# Fitting a nanobody to a PqqD family protein

How does a binder grip a surface where oily side chains sit beside charged ones? It has to cover the former without stripping the latter of water or hydrogen-bond partners. That was the problem posed by this site on a PqqD family protein from Actinomycetota, where largely hydrophobic helices met strands and glutamates.

Target sequence: MQGLPTLAAMAAHPAQVPRLDITETDDGLVVFQPETRRVHHLNVTAALIFELCTGANSDEQIVALVQQAFGLDEAPTAEVATVMASLRAEQLIA

Starting nanobody: QVQLVESGGGLVQVGGSLRLSCVVSGSVYIIVSLGWYRQAPGKRREMVADIPLSGKTDYAGSVKGRFTISRDNAKKTSYLQMNNVKPEDTGVYYCRLQSSGIYWGQGTQVTVSS

Here is the predicted structure of the unmutated complex.
């Protein structure tokens, strides 16, 4: 009944970092990060992916939900990976 | 948390019209889809209409041409316009929201009388 998930296992279920201030806009989200005092503008696609990063979804599940939301014929695996890499680089998800 | 509250149900005569509303509240900003389902006594809950982020609406065959789903983003509200209603439209209508999870409202009764 012990043993925390490894860092690799935790990274497989991306989650928003805590204490972000989120404002909805007509074309996505504005995310304010108080600890760094940075403002991030997420377009609709990035905003959707960010919203789905709850810690409960794998990368695969996120890809499937994005595909469903936009009605895409092909799974958008590469595009989602690119956006998630950008969100991680901006310290918005871990 | 996310809450869905339906309203606008009631008694309507065959051939009449009724508009249902679903107000979404809580911490959800981008929604994969919003929909309406219904359940008649003794029957399974069935899809009536769905509007995903793409806007490509989907309808049950039994309601095509009579019902229209729409939404107002500023009010966080989904609407189901029910025209030319029939007795088989009687049931409890539930709002459904899909994001990272699936959320349901408590339902609103629609009764079609002759």

All structures were computed, and every effect came from comparing predicted interfaces, with nothing measured. Numbering runs sequentially along each chain, without an antibody scheme. Mutations were always in the nanobody, and each variant was built on and compared with the working design, the best so far.

## 1. Ser54 to Thr

We began in CDR2, where Ser54 rested against target Phe70 and made a backbone-to-backbone hydrogen bond with target Ala69. With threonine, predicted affinity fell sharply. No reliable pose emerged; perhaps the added methyl crowded this close backbone approach.

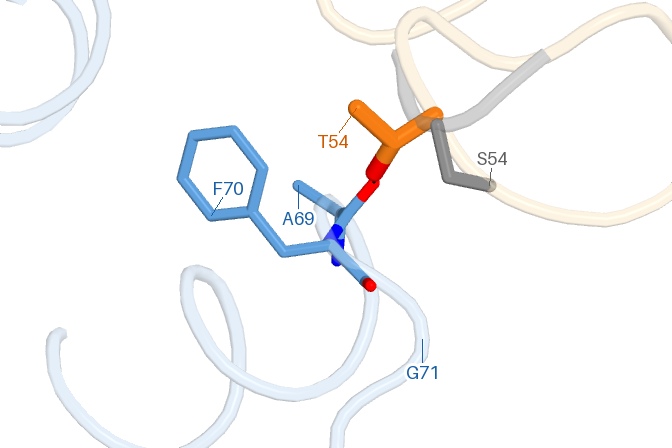
Ser54 to Thr near target Ala69, Phe70 and Gly71, with the old side chain gray, the new one orange and target residues blue. Each close-up shows one of several predicted models, with close polar atoms joined by dashes; the discussion ignores those that don't recur across predictions.

## 2. Val32 to Leu

Val32, in CDR1, lay against target Gln68 and Ala69. The leucine variant was expected to be a much weaker binder. Its placement was uncertain, but leucine reaches farther than valine and may not have fitted.

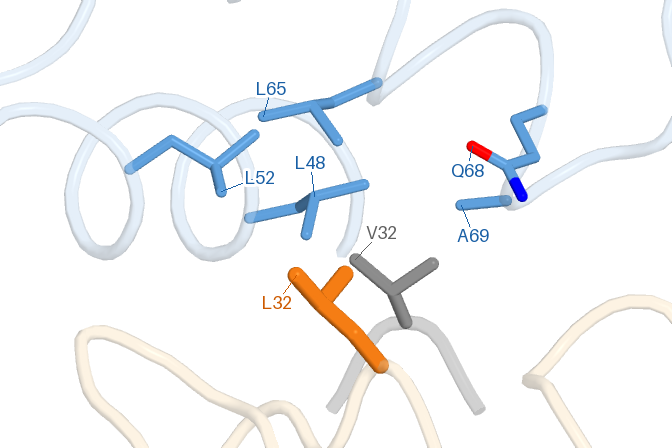
Val32 to Leu among target Leu48, Leu52, Leu65, Gln68 and Ala69.

## 3. Ser54 to His and Ser100 to Asp

Ser54 met target Ala69 and Phe70, while Ser100, in CDR3, grazed target Leu52, Thr54 and Asn57. Predicted binding was far weaker for this pair, which had no dependable pose. Crowding at 54 would echo the threonine result, though the new charge could also have been responsible.

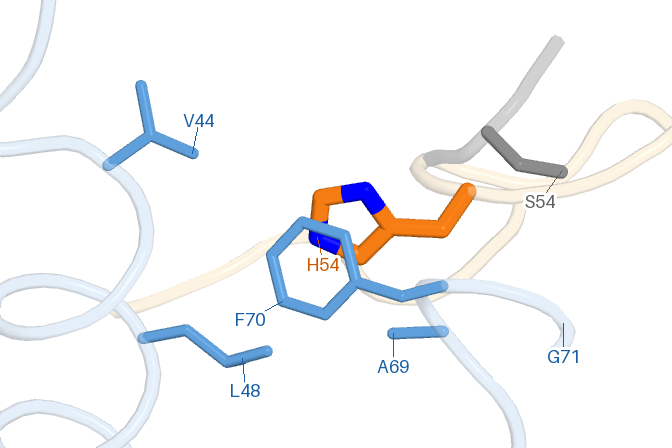
Ser54 to His, overlaid on the earlier design's pose, near target Ala69, Phe70 and Gly71.

## 4. Tyr29 to Val

Tyr29, in CDR1, covered target Ile22, Leu29 and Glu51, and its backbone hydrogen-bonded to that glutamate. Valine was predicted to be very harmful. The model could not place this variant with confidence; a short side chain probably could not span the ring's footprint.

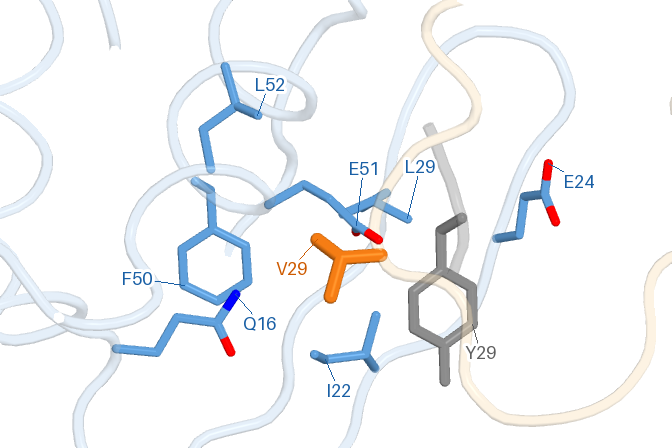
Tyr29 to Val, overlaid on the earlier design's pose, near target Ile22, Leu29 and Glu51.

## 5. Pro52 to Ile

Pro52, in CDR2, only brushed target Ala69. Predicted affinity rose greatly with isoleucine, and this became the working design.

Ile52 sat firmly against Ala69, a natural hydrophobic pairing. The model also showed backbone hydrogen bonds from nanobody Leu53 to target Ala69 and from nanobody Ile30 to target Glu51. Removing proline's rigid ring may therefore have helped the loops settle.

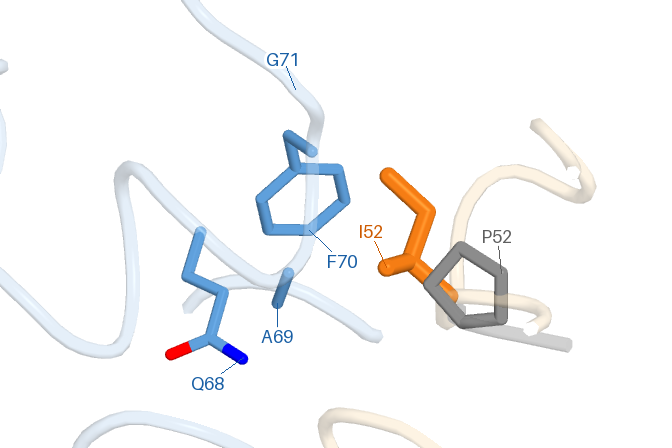
Pro52 to Ile beside target Gln68, Ala69 and Phe70.

## 6. Ser33 to Arg and Leu53 to Phe

Ser33, in CDR1, skimmed target Gln68. Leu53, in CDR2, contacted target Ala69 and Phe70 alongside its backbone bond. Together the mutations decreased predicted affinity.

Phe53 kept those interactions and reached target Val44, while Arg33 stayed marginal. However, nanobody Gln98 lost its hydrogen bond to target Gln68, which may have outweighed the extra hydrophobic contact.

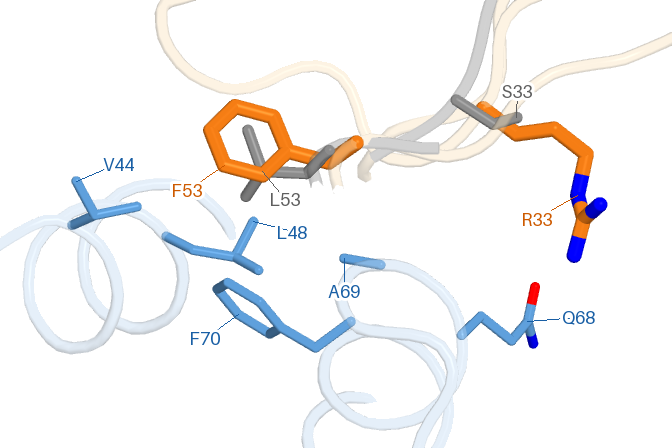
Leu53 to Phe and Ser33 to Arg with target Val44, Gln68, Ala69 and Phe70.

## 7. Ile30 to Lys and Gln98 to Phe

Ile30, in CDR1, leaned on target Ala47 and Leu48. Gln98, in CDR3, touched target Leu65 and hydrogen-bonded to target Gln68. The double variant was expected to be a far weaker binder, and its pose was unresolved. Either charge on a hydrophobic patch or the loss of an amide could explain that.

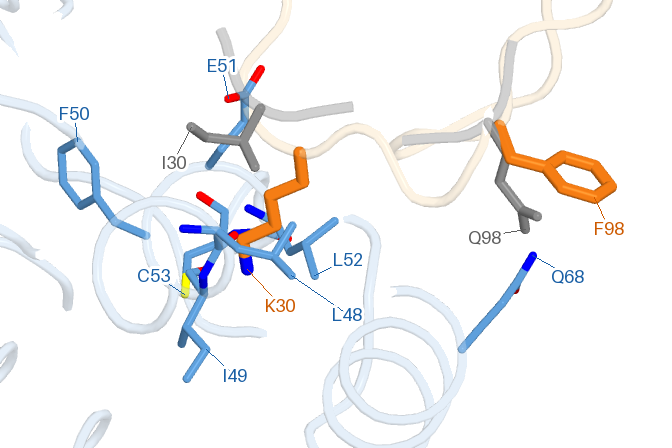
Ile30 to Lys and Gln98 to Phe, overlaid on the earlier design's pose, near target Leu48, Glu51 and Gln68.

## 8. Gln98 to Phe

Next, Gln98, the partner of target Leu65 and Gln68, was mutated alone. Predicted affinity fell steeply, again without a trustworthy pose. Phenylalanine is bulkier and cannot replace the amide's hydrogen bond, a plausible cause. Since this mutation sufficed, lysine's share in the previous result remained unknown.

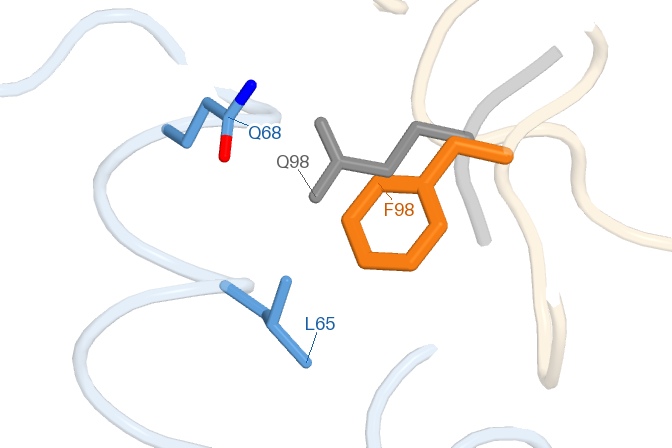
Gln98 to Phe beside target Leu65 and Gln68.

## 9. Ser33 to Arg

Ser33, at the fringe of target Gln68, was also changed by itself. Predicted binding was weaker. Arginine gained no real contact, and the bond from nanobody Gln98 to Gln68 vanished again. Arg33 could thus account for the loss in variant 6, apparently by disturbing a neighboring interaction.

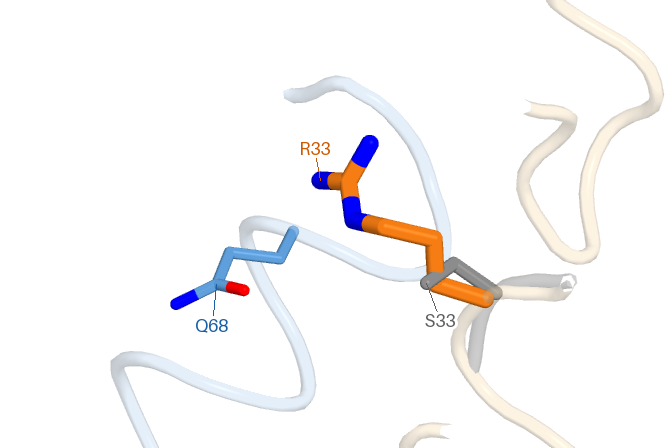
Ser33 to Arg beside target Gln68.

## 10. Val32 to Leu

This mutation returned, now with Ile52 present and Val32 still against target Gln68 and Ala69. Predicted affinity decreased greatly.

This time there was a pose to inspect. Leu32 touched target Leu48, Leu65 and Ala69, but nanobody Ile52 lost its contact with Ala69, and nanobody Gln98 its contact with Leu65. The longer side chain seemed to gain its contacts by displacing others.

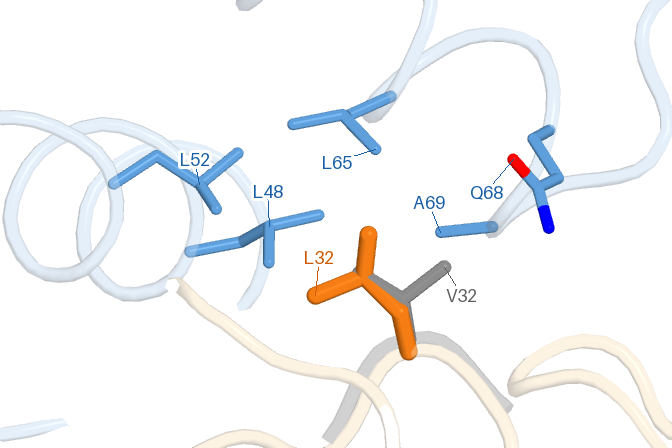
Val32 to Leu in the Ile52 design, among target Leu48, Leu65, Gln68 and Ala69.

## 11. Val28 to Asn

Val28, in CDR1, made only glancing contact with target Glu51. Asparagine was predicted to be very harmful. It brushed target Glu24 and Glu51, and these contacts did not explain so large an effect.

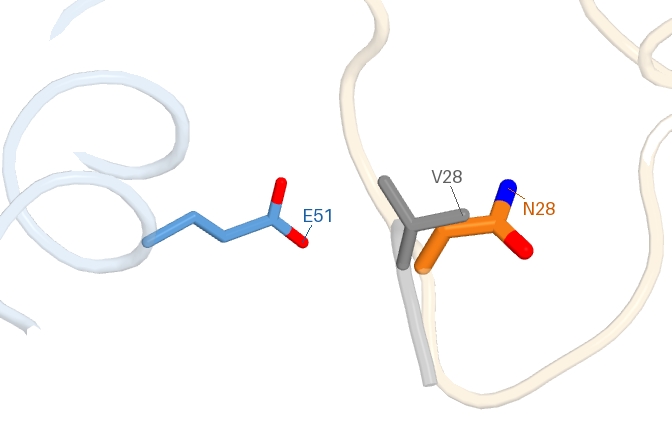
Val28 to Asn beside target Glu51.

## 12. Val28 to Ile and Ser54 to Ala

Val28 bordered target Glu51, and Ser54 met target Ala69 and Phe70. With both mutated, predicted binding was stronger, and the pair entered the working design.

The contacts were essentially unchanged, including the backbone bond at 54. Alanine may have suited Phe70 better than a hydroxyl did, or isoleucine may have steadied CDR1; neither was tested alone.

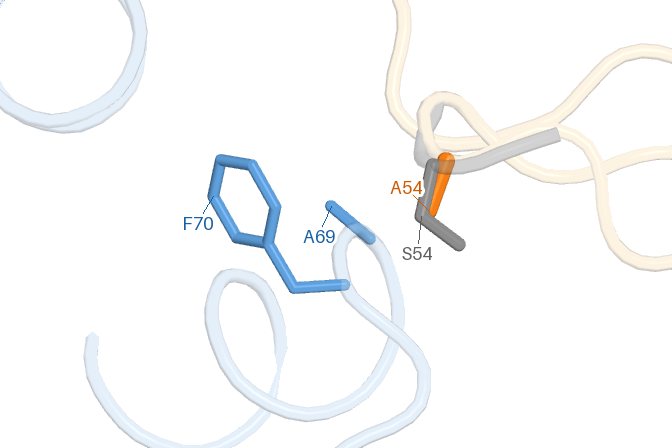
Ser54 to Ala beside target Ala69 and Phe70.

## 13. Ile30 to Arg

Ile30 lay on target Ala47 and Leu48, with its backbone bonded to target Glu51. The arginine variant was expected to be a much weaker binder.

Yet Arg30 kept those contacts, pressed against Glu51 and formed a salt bridge with target Glu24, while nanobody Val32 reached target Leu65. The cost of partly burying a charge on a hydrophobic patch may have exceeded these gains.

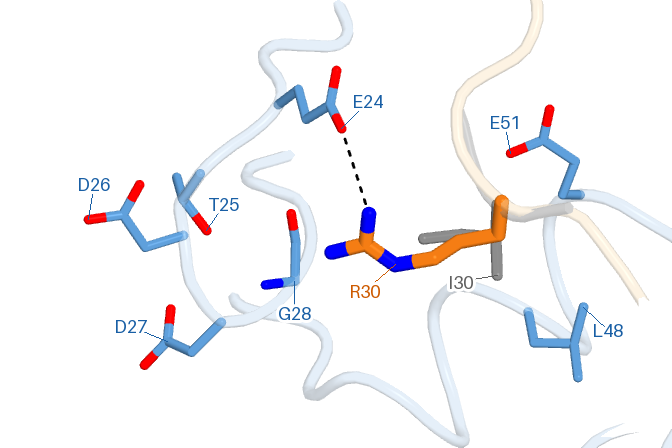
Ile30 to Arg near target Glu24, Leu48 and Glu51.

## 14. Ser100 to Ala

Ser100 lightly touched target Leu52, Thr54, Asn57 and Leu65. Alanine was predicted to be harmless but no improvement, so serine stayed. Ala100 nestled against Leu52, and the tie suggested that the hydroxyl contributed little.

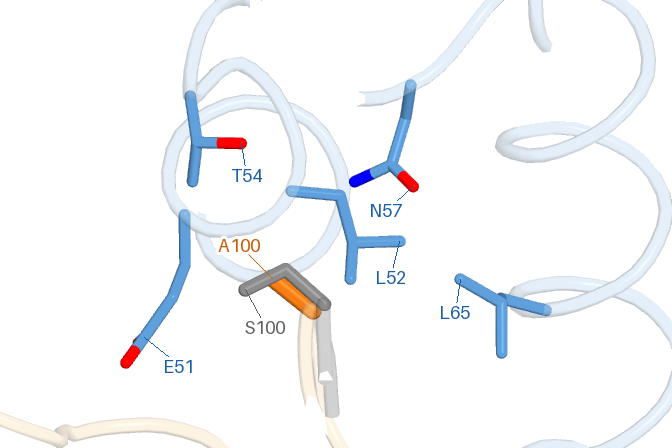
Ser100 to Ala near target Leu52, Thr54, Asn57 and Leu65.

## 15. Ile28 to Arg and Val32 to Tyr

Ile28 grazed target Glu51, while Val32 abutted target Gln68 and Ala69. Predicted affinity fell a long way, and no credible pose was found. Tyrosine seemed unlikely to fit where leucine had not, but arginine's part could not be separated.

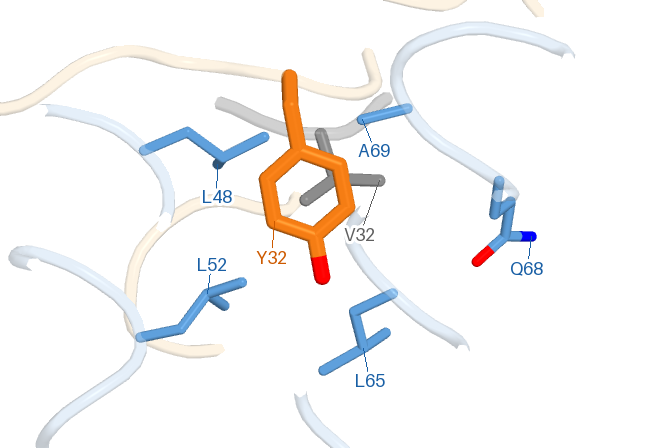
Val32 to Tyr among target Leu48, Leu65, Gln68 and Ala69.

## 16. Ile52 to Val

Ile52 rested on target Ala69. With valine, predicted affinity was about the same, and isoleucine was retained. Val52 contacted target Gln68 and Ala69, although nanobody Ile30 lost its backbone bond to target Glu51. Either branched hydrophobic residue apparently served.

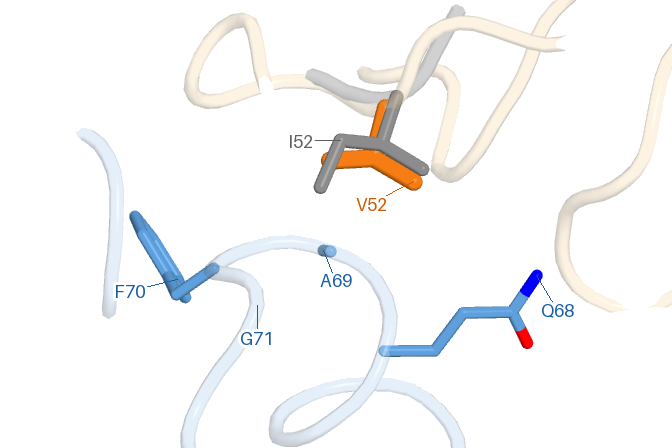
Ile52 to Val beside target Gln68, Ala69 and Phe70.

## What the predictions favored

The best design was variant 12, carrying Val28 to Ile, Pro52 to Ile and Ser54 to Ala. Its interface was confidently modelled, and its predicted binding was far stronger than at the start.

Final nanobody: QVQLVESGGGLVQVGGSLRLSCVVSGSIYIIVSLGWYRQAPGKRREMVADIILAGKTDYAGSVKGRFTISRDNAKKTSYLQMNNVKPEDTGVYYCRLQSSGIYWGQGTQVTVSS

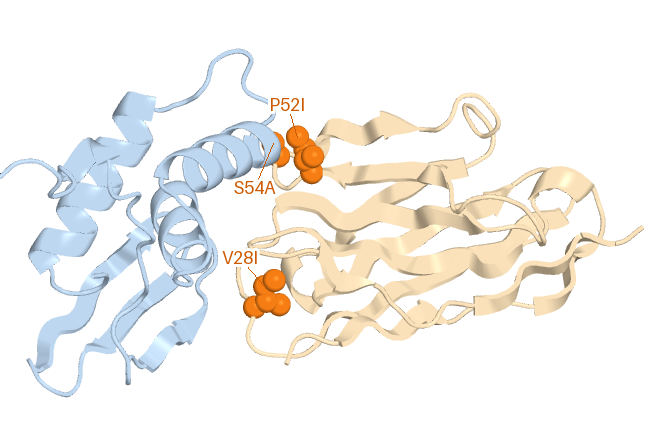
The final complex, with the target pale blue, the nanobody pale orange and side chains that differ from the start as orange spheres.

For this target, the predictions favored closely fitted hydrophobic side chains. In CDR1, that meant a broad ring at 29 over target Ile22 and Leu29, isoleucine at 30 on target Ala47 and Leu48, compact valine at 32, and valine or isoleucine at 28. In CDR2, it meant isoleucine or valine at 52, Leu53 against target Phe70, and a very small residue at 54, with the backbone at 53 and 54 bonded to target Ala69.

Among polar contacts, they favored keeping Gln98 paired with target Gln68. Framework Lys76 retained its salt bridge to target Glu24 but was never varied, and position 100 accepted serine or alanine.

They disfavored extra bulk at 32 or 54, valine at 29, asparagine at 28, arginine at 30 or 33, and phenylalanine at 98. Added contacts, even a salt bridge, were no guarantee of stronger predicted binding.